# Minibinder substitutions against a bacterial DUF6362 domain-containing protein

The target is a bacterial DUF6362 domain-containing protein.

Target sequence: MGEWTTTRVEDRLESAADVFHTLPGVMPQGFFNAWPEYFHSFADKVGQEPQMRRPRPGPRQITEAEEALLWLRWLERDDARIVWLRAERTAWKPICWEMGLSRTAATKRWQFGLAVITWRLHGRVPPARRSQQFVIENANRLSRKIVL

Starting binder: SLFIDDLKYAKILIESLFEPEEYEKKPEKEFLNIVENLLKEGYDKEKVLKTAFEIAKELKFSEKVFEFLKEKENQ

Folding the sequences together gives this model.
């Protein structure tokens, strides 16, 4: 209902990436895109409909995006990179190349990053002495409603 | 406003995704691209550059960033 889950965290981060990409100063391919040749036309995103201006995000969308960006500070930087690239809807192949990880390993670290954020949003610290799998498996079982 | 949001979000992303030793390679360039695009779009030069200087100072960006911002301020 109102409680944070890894799916809600993922959705909010995707929305934050959408907001960021609508900002007038931001390049269409993302802030730290490792694949400029694959996204290569600066005009691909902007030039698809250059006469058509994109809607400006509303104040609520901007505030929610900023809050979600701050969640990334809870993560190890490599995990934050994977989580943010997925929020930008980057395919797994470029992510695995950039991070030097198999698809299975990258997916697990992504799930772990989302879980860490979810634990933190429930007011808890993921237990340092437990496995990543434990943190992932229990993130949606914290059963604490968040009153907005 | 929106031009403040661009630089604020860039600051958060740089801090969250990169180690300070990495700033000179890509993050500083992307930050300055945002500054330049905001100026090209006609946003308030004094506000954009003031915010950019503040962020560059806080994140301890390289001298190349400060030189670029000073050059834009004088245009």
């Amino acid at each position: 209902m109102g409680e944070w889950t890894t799916t809600r965290v993922e959705d909010r981060l995707e929305s934050a990436a959408d907001v960021f990409h609508t900002l007038p100063g931001v390049m269409p391919q993302g802030f730290f895109n490792a694949w400029p040749e694959y996204f290569h036309s600066f005009a691909d995103k902007v030039g698809q409909e250059p006469q058509m201006r994109r809607p400006r995000p509303g104040p609520r969308q901007i505030t929610e995006a900023e809050e979600a960006l701050l969640w990334l500070r809870w993560l190890e930087r490599d995990d934050a990179r994977i989580v943010w690239l997925r929020a930008e809807r980057t395919a797994w192949k470029p992510i695995c190349w950039e991070m030097g990880l198999s698809r299975t390993a990258a997916t697990k670290r992504w799930q772990f990053g989302l879980a860490v954020i979810t634990w933190r949003l429930h007011g808890r610290v993921p237990p340092a002495r437990r496995s990543q799998q434990f943190v992932i498996e229990n993130a949606n079982r914290l059963s604490r409603k968040i009153v907005l | 406003s929106l031009f403040i949001d661009d630089l604020k979000y860039a600051k958060i992303l740089i801090e969250s995704l990169f180690e300070p030793e990495e700033y000179e390679k890509k993050p500083e360039k992307e930050f300055l691209n945002i500054v330049e695009n905001l100026l090209k779009e006609g946003y308030d030069k004094e506000k954009v550059l003031k915010t950019a200087f503040e962020i560059a100072k806080e994140l301890k960006f390289s001298e190349k960033v400060f030189e670029f911002l000073k050059e834009k301020e004088n245009q």

The complexes described here are computed models, and every binding outcome is a prediction drawn from them rather than a measurement.

## Trial 1: E19Q

E19Q, in the loop after the binder's first helix, sharply decreases predicted affinity relative to the starting design. E19 lies against target R77 and forms a salt bridge with it, whereas the variant has no reliable modeled pose. Glutamine is nearly the same size as glutamate, so the lost charge is the likely cause.

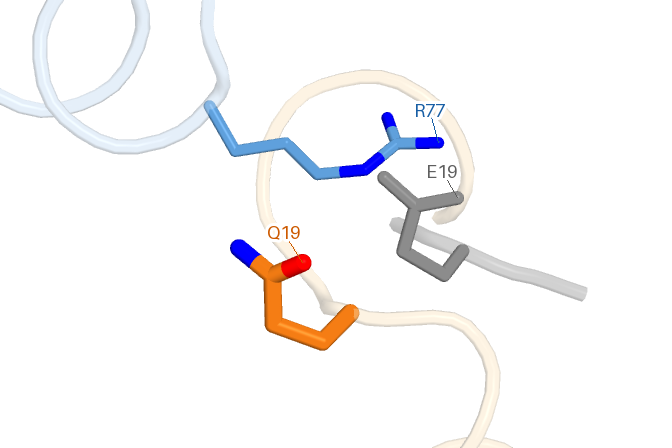
E19Q beside target R77, with the old side chain gray, the new one orange and target residues blue. Only one of the repeated predictions is pictured each time, with dashes for its possible hydrogen bonds; the text counts only contacts that most of the models share.

## Trial 2: E30N

Predicted affinity falls steeply with E30N, in the binder's second helix. E30 rests on target F31, but with asparagine the binder cannot be placed confidently. The substitution both shortens the side chain and removes its charge, and this trial cannot separate the two effects.

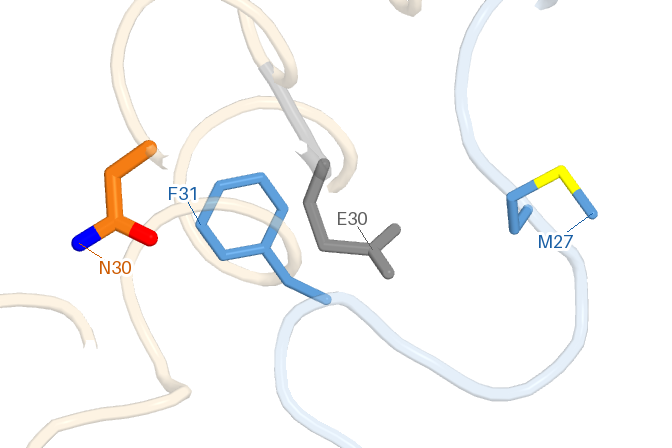
E30N overlaid on the earlier pose, near target M27 and F31.

## Trial 3: I12Y

I12Y, in the first helix, brings a large decrease in predicted affinity. Isoleucine fits against target L69 and L70, a compact meeting of aliphatic side chains. The tyrosine variant finds no convincing binding mode, perhaps because its long, polar-tipped ring fits that surface poorly.

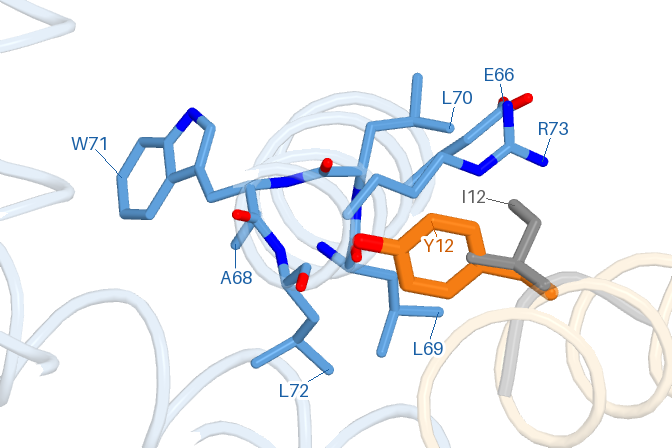
I12Y overlaid on the earlier pose, with target L69, L70 and their neighbors.

## Trial 4: F18E

With F18E, in the loop after the first helix, predicted affinity drops far below the start. F18 contacts target F32 and R81, while its backbone hydrogen-bonds to target R77. Glutamate might seem suited to these arginines, yet no dependable complex emerges, suggesting that this spot needs the ring's nonpolar surface more than another charge.

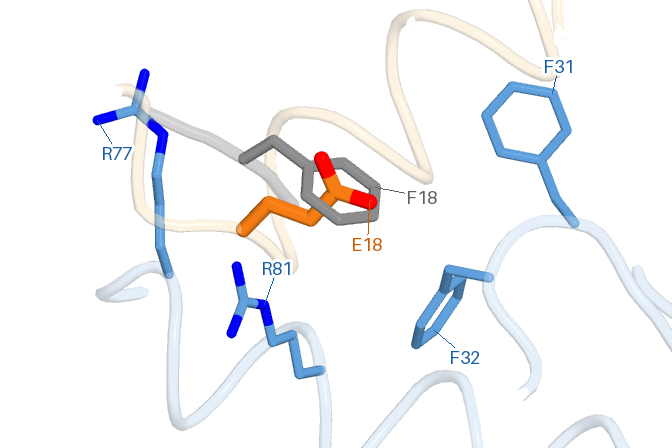
F18E overlaid on the earlier pose, among target F31, F32, R77 and R81.

## Trial 5: L17K

L17K, at the end of the first helix, greatly decreases predicted affinity. Leucine nestles among target F32, A80, R81 and W84, with a backbone hydrogen bond to that arginine. The variant's placement is uncertain. Lysine would probably bury a positive charge in a largely hydrophobic pocket that already has one at its edge.

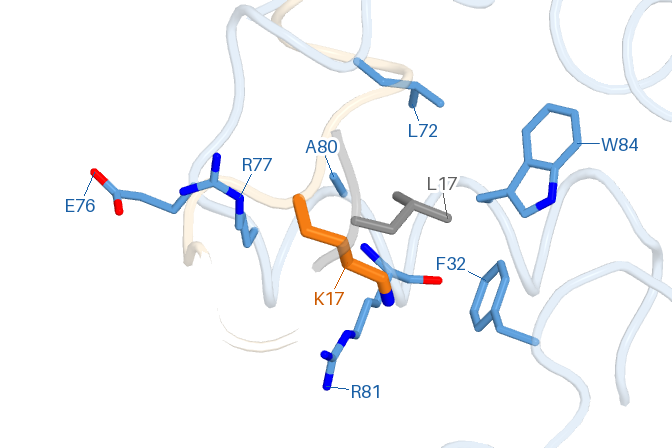
L17K overlaid on the earlier pose, with target residues including F32, A80, R81 and W84.

## Trial 6: S16Y

A large loss of predicted affinity follows S16Y, in the first helix. The small serine sits directly against target L72, and the tyrosine variant yields no trustworthy pose. The two helices likely approach too closely here to admit a ring.

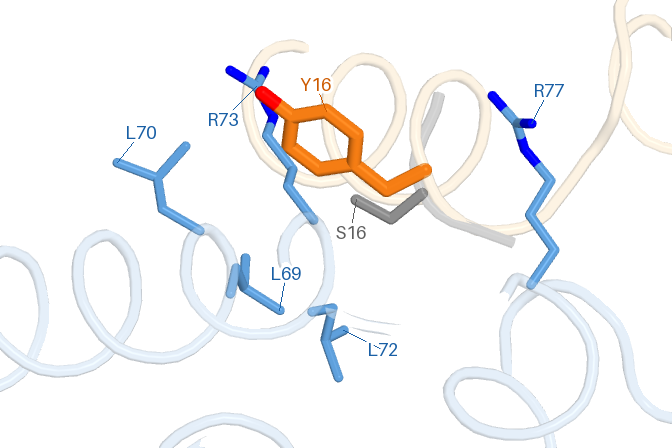
S16Y overlaid on the earlier pose, near target L69, L70, L72, R73 and R77.

## Trial 7: E15R

E15R reverses a charge on the first helix, and predicted affinity decreases sharply. E15 forms a salt bridge with target R73 and a backbone hydrogen bond with target R77. Arginine would turn that charge attraction into repulsion, which plausibly explains why the variant cannot be docked with confidence.

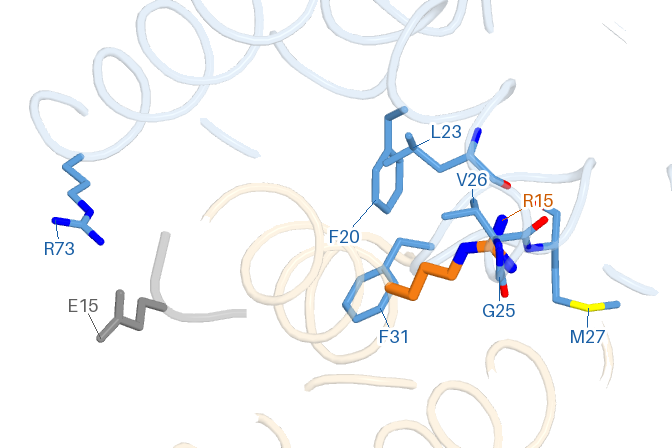
E15R overlaid on the earlier pose, with target residues including F20, F31 and R73.

## Trial 8: E30Q

E30Q, in the second helix, lowers predicted affinity greatly, so the starting design remains the current lead. Glutamine is long enough to reach target F31 as glutamate does, but the binder has no well-defined pose. Since both amides fare poorly, the charge probably matters, although the contacts show no salt bridge to explain why.

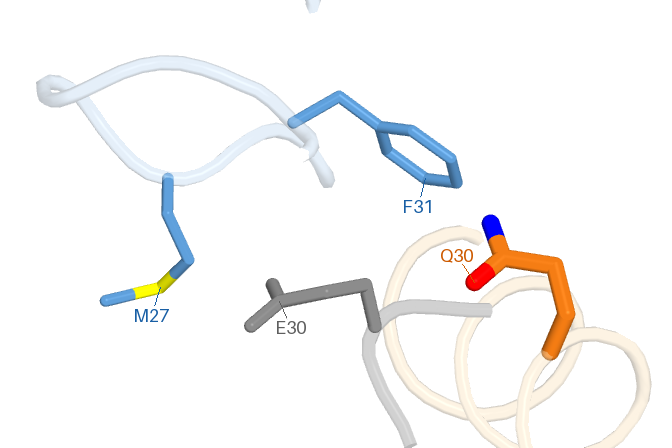
E30Q overlaid on the earlier pose, near target M27 and F31.

## Trial 9: D5I

D5I, early in the first helix, greatly increases predicted affinity, and this variant becomes the current lead. Aspartate only grazes target L23, while isoleucine settles against both L23 and I62 of the target. Covering that hydrophobic patch with a branched hydrocarbon in place of a carboxylate likely accounts for the gain. Elsewhere, binder K26 picks up a hydrogen bond to the backbone of target W35.

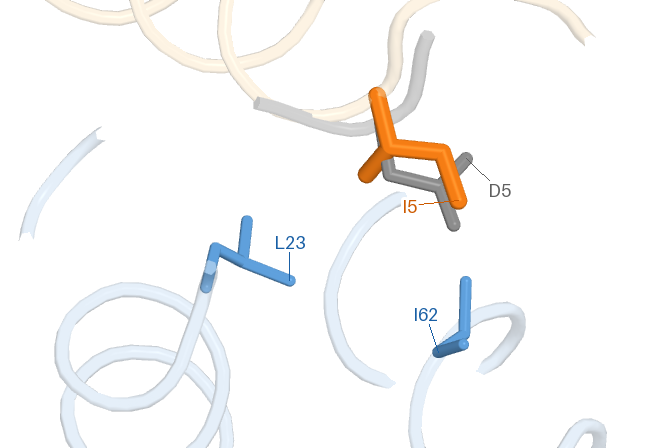
D5I beside target L23 and I62.

## Trial 10: I14F

Adding I14F to the first helix of the current lead decreases predicted affinity, and the substitution is not kept. Phenylalanine touches target F31 and F32, just as isoleucine does. Binder L2 even gains contact with target P24, and binder Y9 a hydrogen bond to the backbone of target E66, so the contacts do not explain the decline.

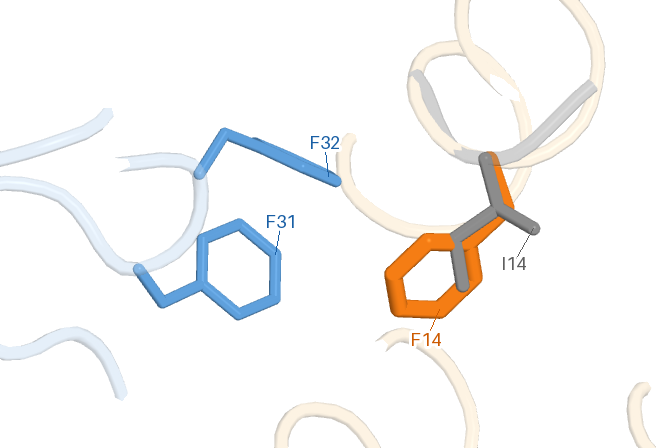
I14F beside target F31 and F32.

## Trial 11: L13F

Predicted affinity decreases steeply with L13F, in the first helix. Leucine is surrounded by target F20, F31, L69 and W84, and the phenylalanine variant lacks a reliable pose. Although the pocket is rich in aromatics, it appears shaped for leucine and unable to take a larger, rigid ring.

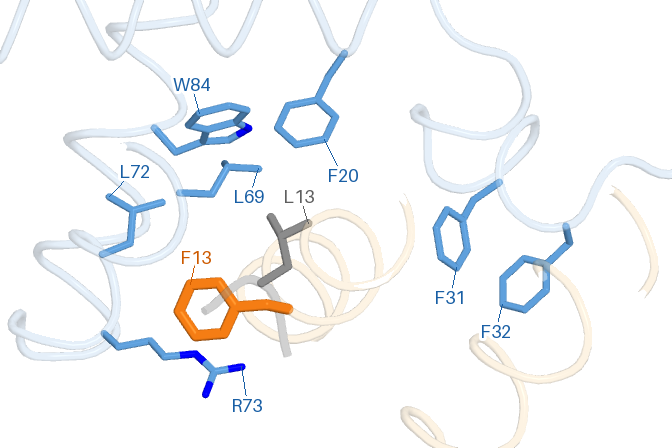
L13F among target residues including F20, F31, L69 and W84.

## Trial 12: I34T

I34T, in the second helix, leaves predicted affinity far below that of the current lead. Isoleucine lies across target loop residues G25, V26 and F31, while threonine keeps no consistent contact. The bond from binder K26 to target W35 also disappears. Threonine is probably too small and polar to cover this stretch of loop.

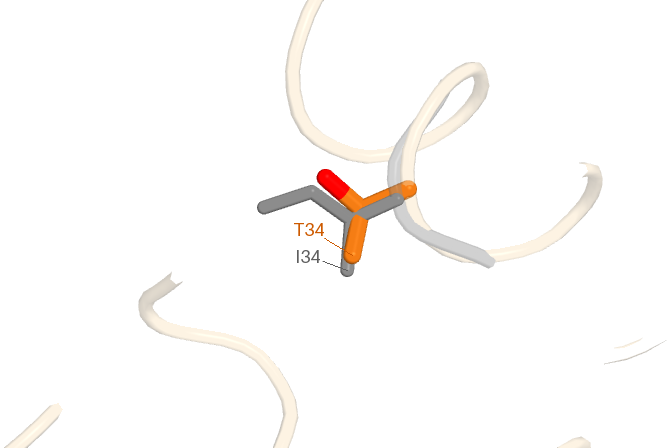
I34T with the old binder overlaid on the new pose and no target residue near enough to draw.

## Trial 13: N37Y

N37Y, further along the second helix, causes a large decrease in predicted affinity. Asparagine hydrogen-bonds to the backbone of target G25 and touches both that glycine and target M27; tyrosine makes no lasting contact. The binder shifts, its L38 leaves target G25, and its K26 loses the bond to target W35. A compact amide seems to help hold this helix in register.

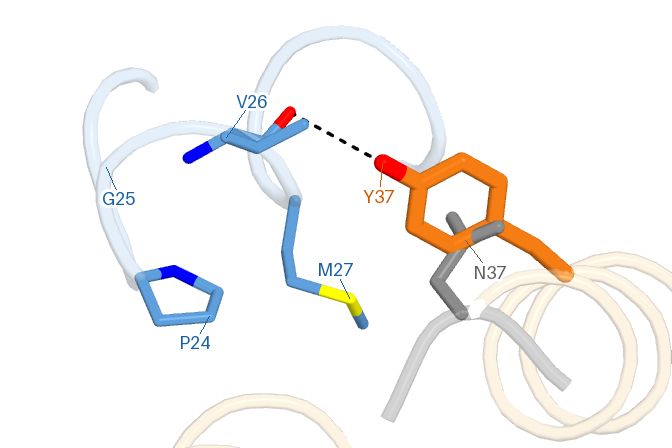
N37Y alongside target P24, G25, V26 and M27.

## Trial 14: K8A

When K8A trims a side chain on the first helix, predicted affinity falls sharply. In the current lead, K8 lies along target E66 and forms a salt bridge with it. Alanine offers neither the reach nor the charge, a likely reason that the modeled complex becomes uncertain.

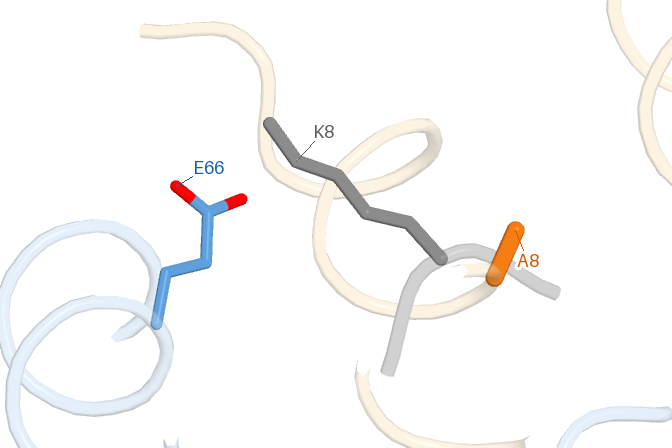
K8A beside target E66.

## Trial 15: Y9I

Y9I, in the first helix, strongly decreases predicted affinity. Tyrosine spans target F20, L23, E66 and L69 and hydrogen-bonds to the backbone of target I62. No credible pose is found with isoleucine, suggesting that hydrophobicity alone cannot replace the broad ring and its hydroxyl.

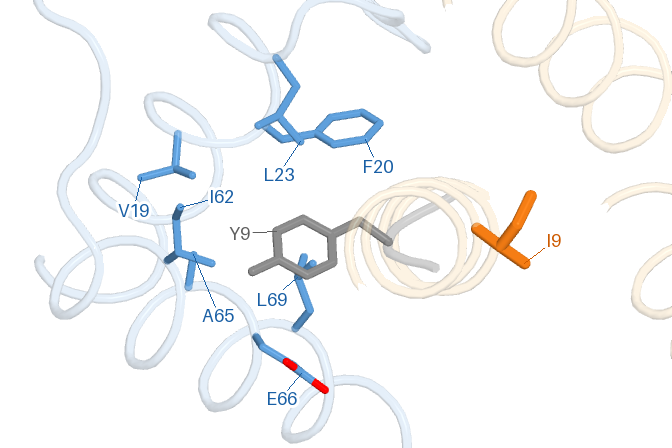
Y9I overlaid on the earlier pose, with target residues including F20, L23, I62, E66 and L69.

## Trial 16: E22Y

Predicted affinity is much lower with E22Y, near the start of the second helix. E22 forms a salt bridge with target R81, and the variant's position on the target is unresolved. Tyrosine can stack against arginine, but here that apparently cannot stand in for a charge pair.

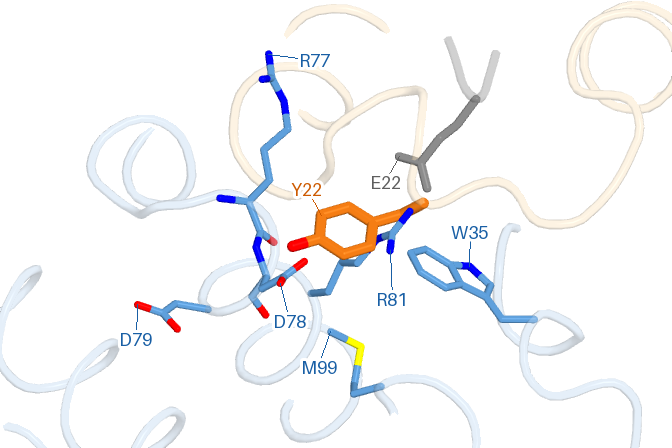
E22Y overlaid on the earlier pose, with target residues including W35, R77 and R81.

## Trial 17: E15I

E15I, in the first helix, produces a steep decrease in predicted affinity. The salt bridge to target R73 is gone, isoleucine only brushes target R77, and binder K26 loses its bond to target W35. Together with E15R, this suggests that removing the acid is costly even without added repulsion.

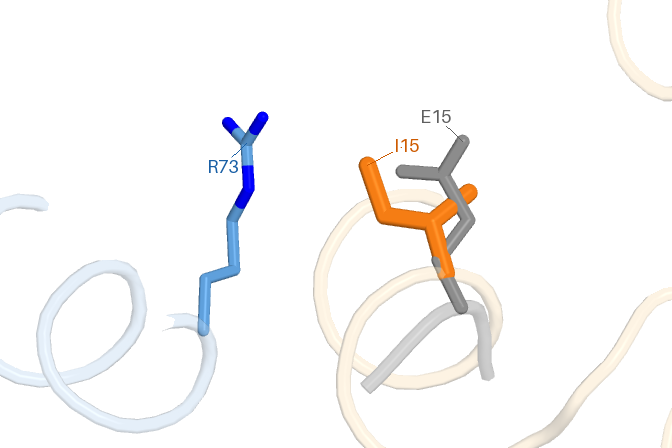
E15I beside target R73.

## Trial 18: D6S

With D6S, in the first helix, predicted affinity increases, and the substitution joins D5I in the current lead. Aspartate contacts target L23 and P24 and hydrogen-bonds to the backbone of target G25; serine bonds to the backbone of target P24 instead. Binder L2 and F3 now reach that proline, and L2 also meets target R56.

In exchange, binder K8 no longer lies against target E66, though their salt bridge survives. Binder K26 loses its bond to target W35, and binder I34 leaves target G25. The smaller, neutral serine may let the start of the helix settle closer to the target, outweighing these losses.

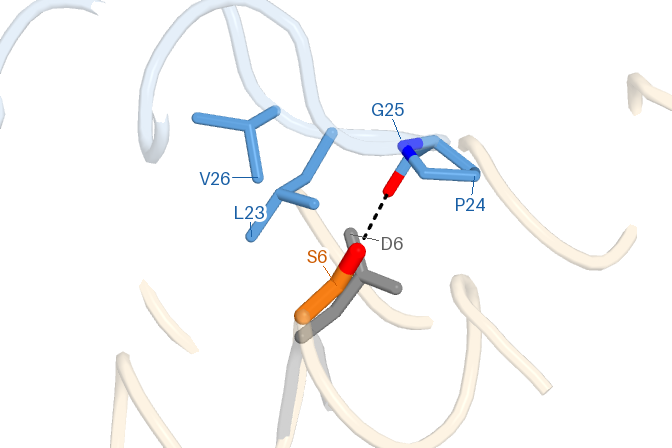
D6S alongside target L23, P24, G25 and V26.

## The final design: D5I+D6S

The best design in the series is D5I+D6S, with a confidently modeled interface and predicted affinity far above the start.

Final binder: SLFIISLKYAKILIESLFEPEEYEKKPEKEFLNIVENLLKEGYDKEKVLKTAFEIAKELKFSEKVFEFLKEKENQ

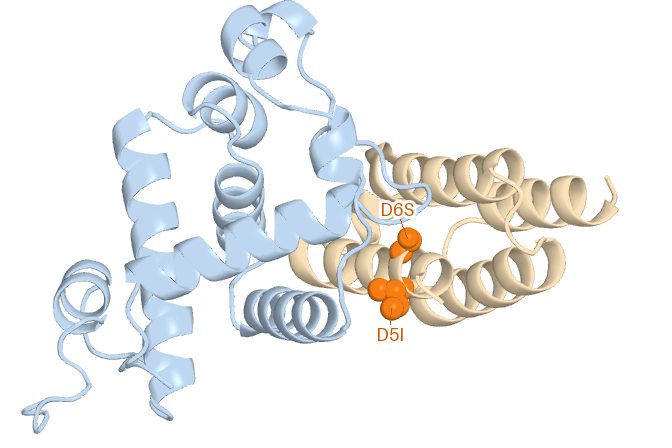
The whole final complex, with the target pale blue, the binder pale orange and the D5I+D6S side chains as orange spheres.

## What this target wants from a binder

The predictions favor a first helix with a closely fitted hydrophobic face. Binder I5 covers target L23 and I62, binder I12 meets target L69 and L70, and binder L13 and L17 fill the pockets around target W84. Aromatic rings suit binder positions 9 and 18, while small serines suit positions 6 and 16.

Around this core, the models favor complementary charges: binder E15, E19 and E22 opposite target R73, R77 and R81, and binder K8 opposite target E66. Along the target loop from G25 to F32, they prefer the binder's glutamate at 30 and backbone-bonding asparagine at 37. Isoleucine is favored over threonine at binder position 34, although it is not among the final design's contacts.

The changes to avoid, by these predictions, are larger rings at binder positions 12, 13, 14, 16 and 37, charges at 17 and 18, and loss of the salt bridges. Those charged residues are best kept, whereas the aspartates at 5 and 6, which have no charged partner on the target, are better replaced by a branched hydrophobic side chain and a small neutral one, respectively.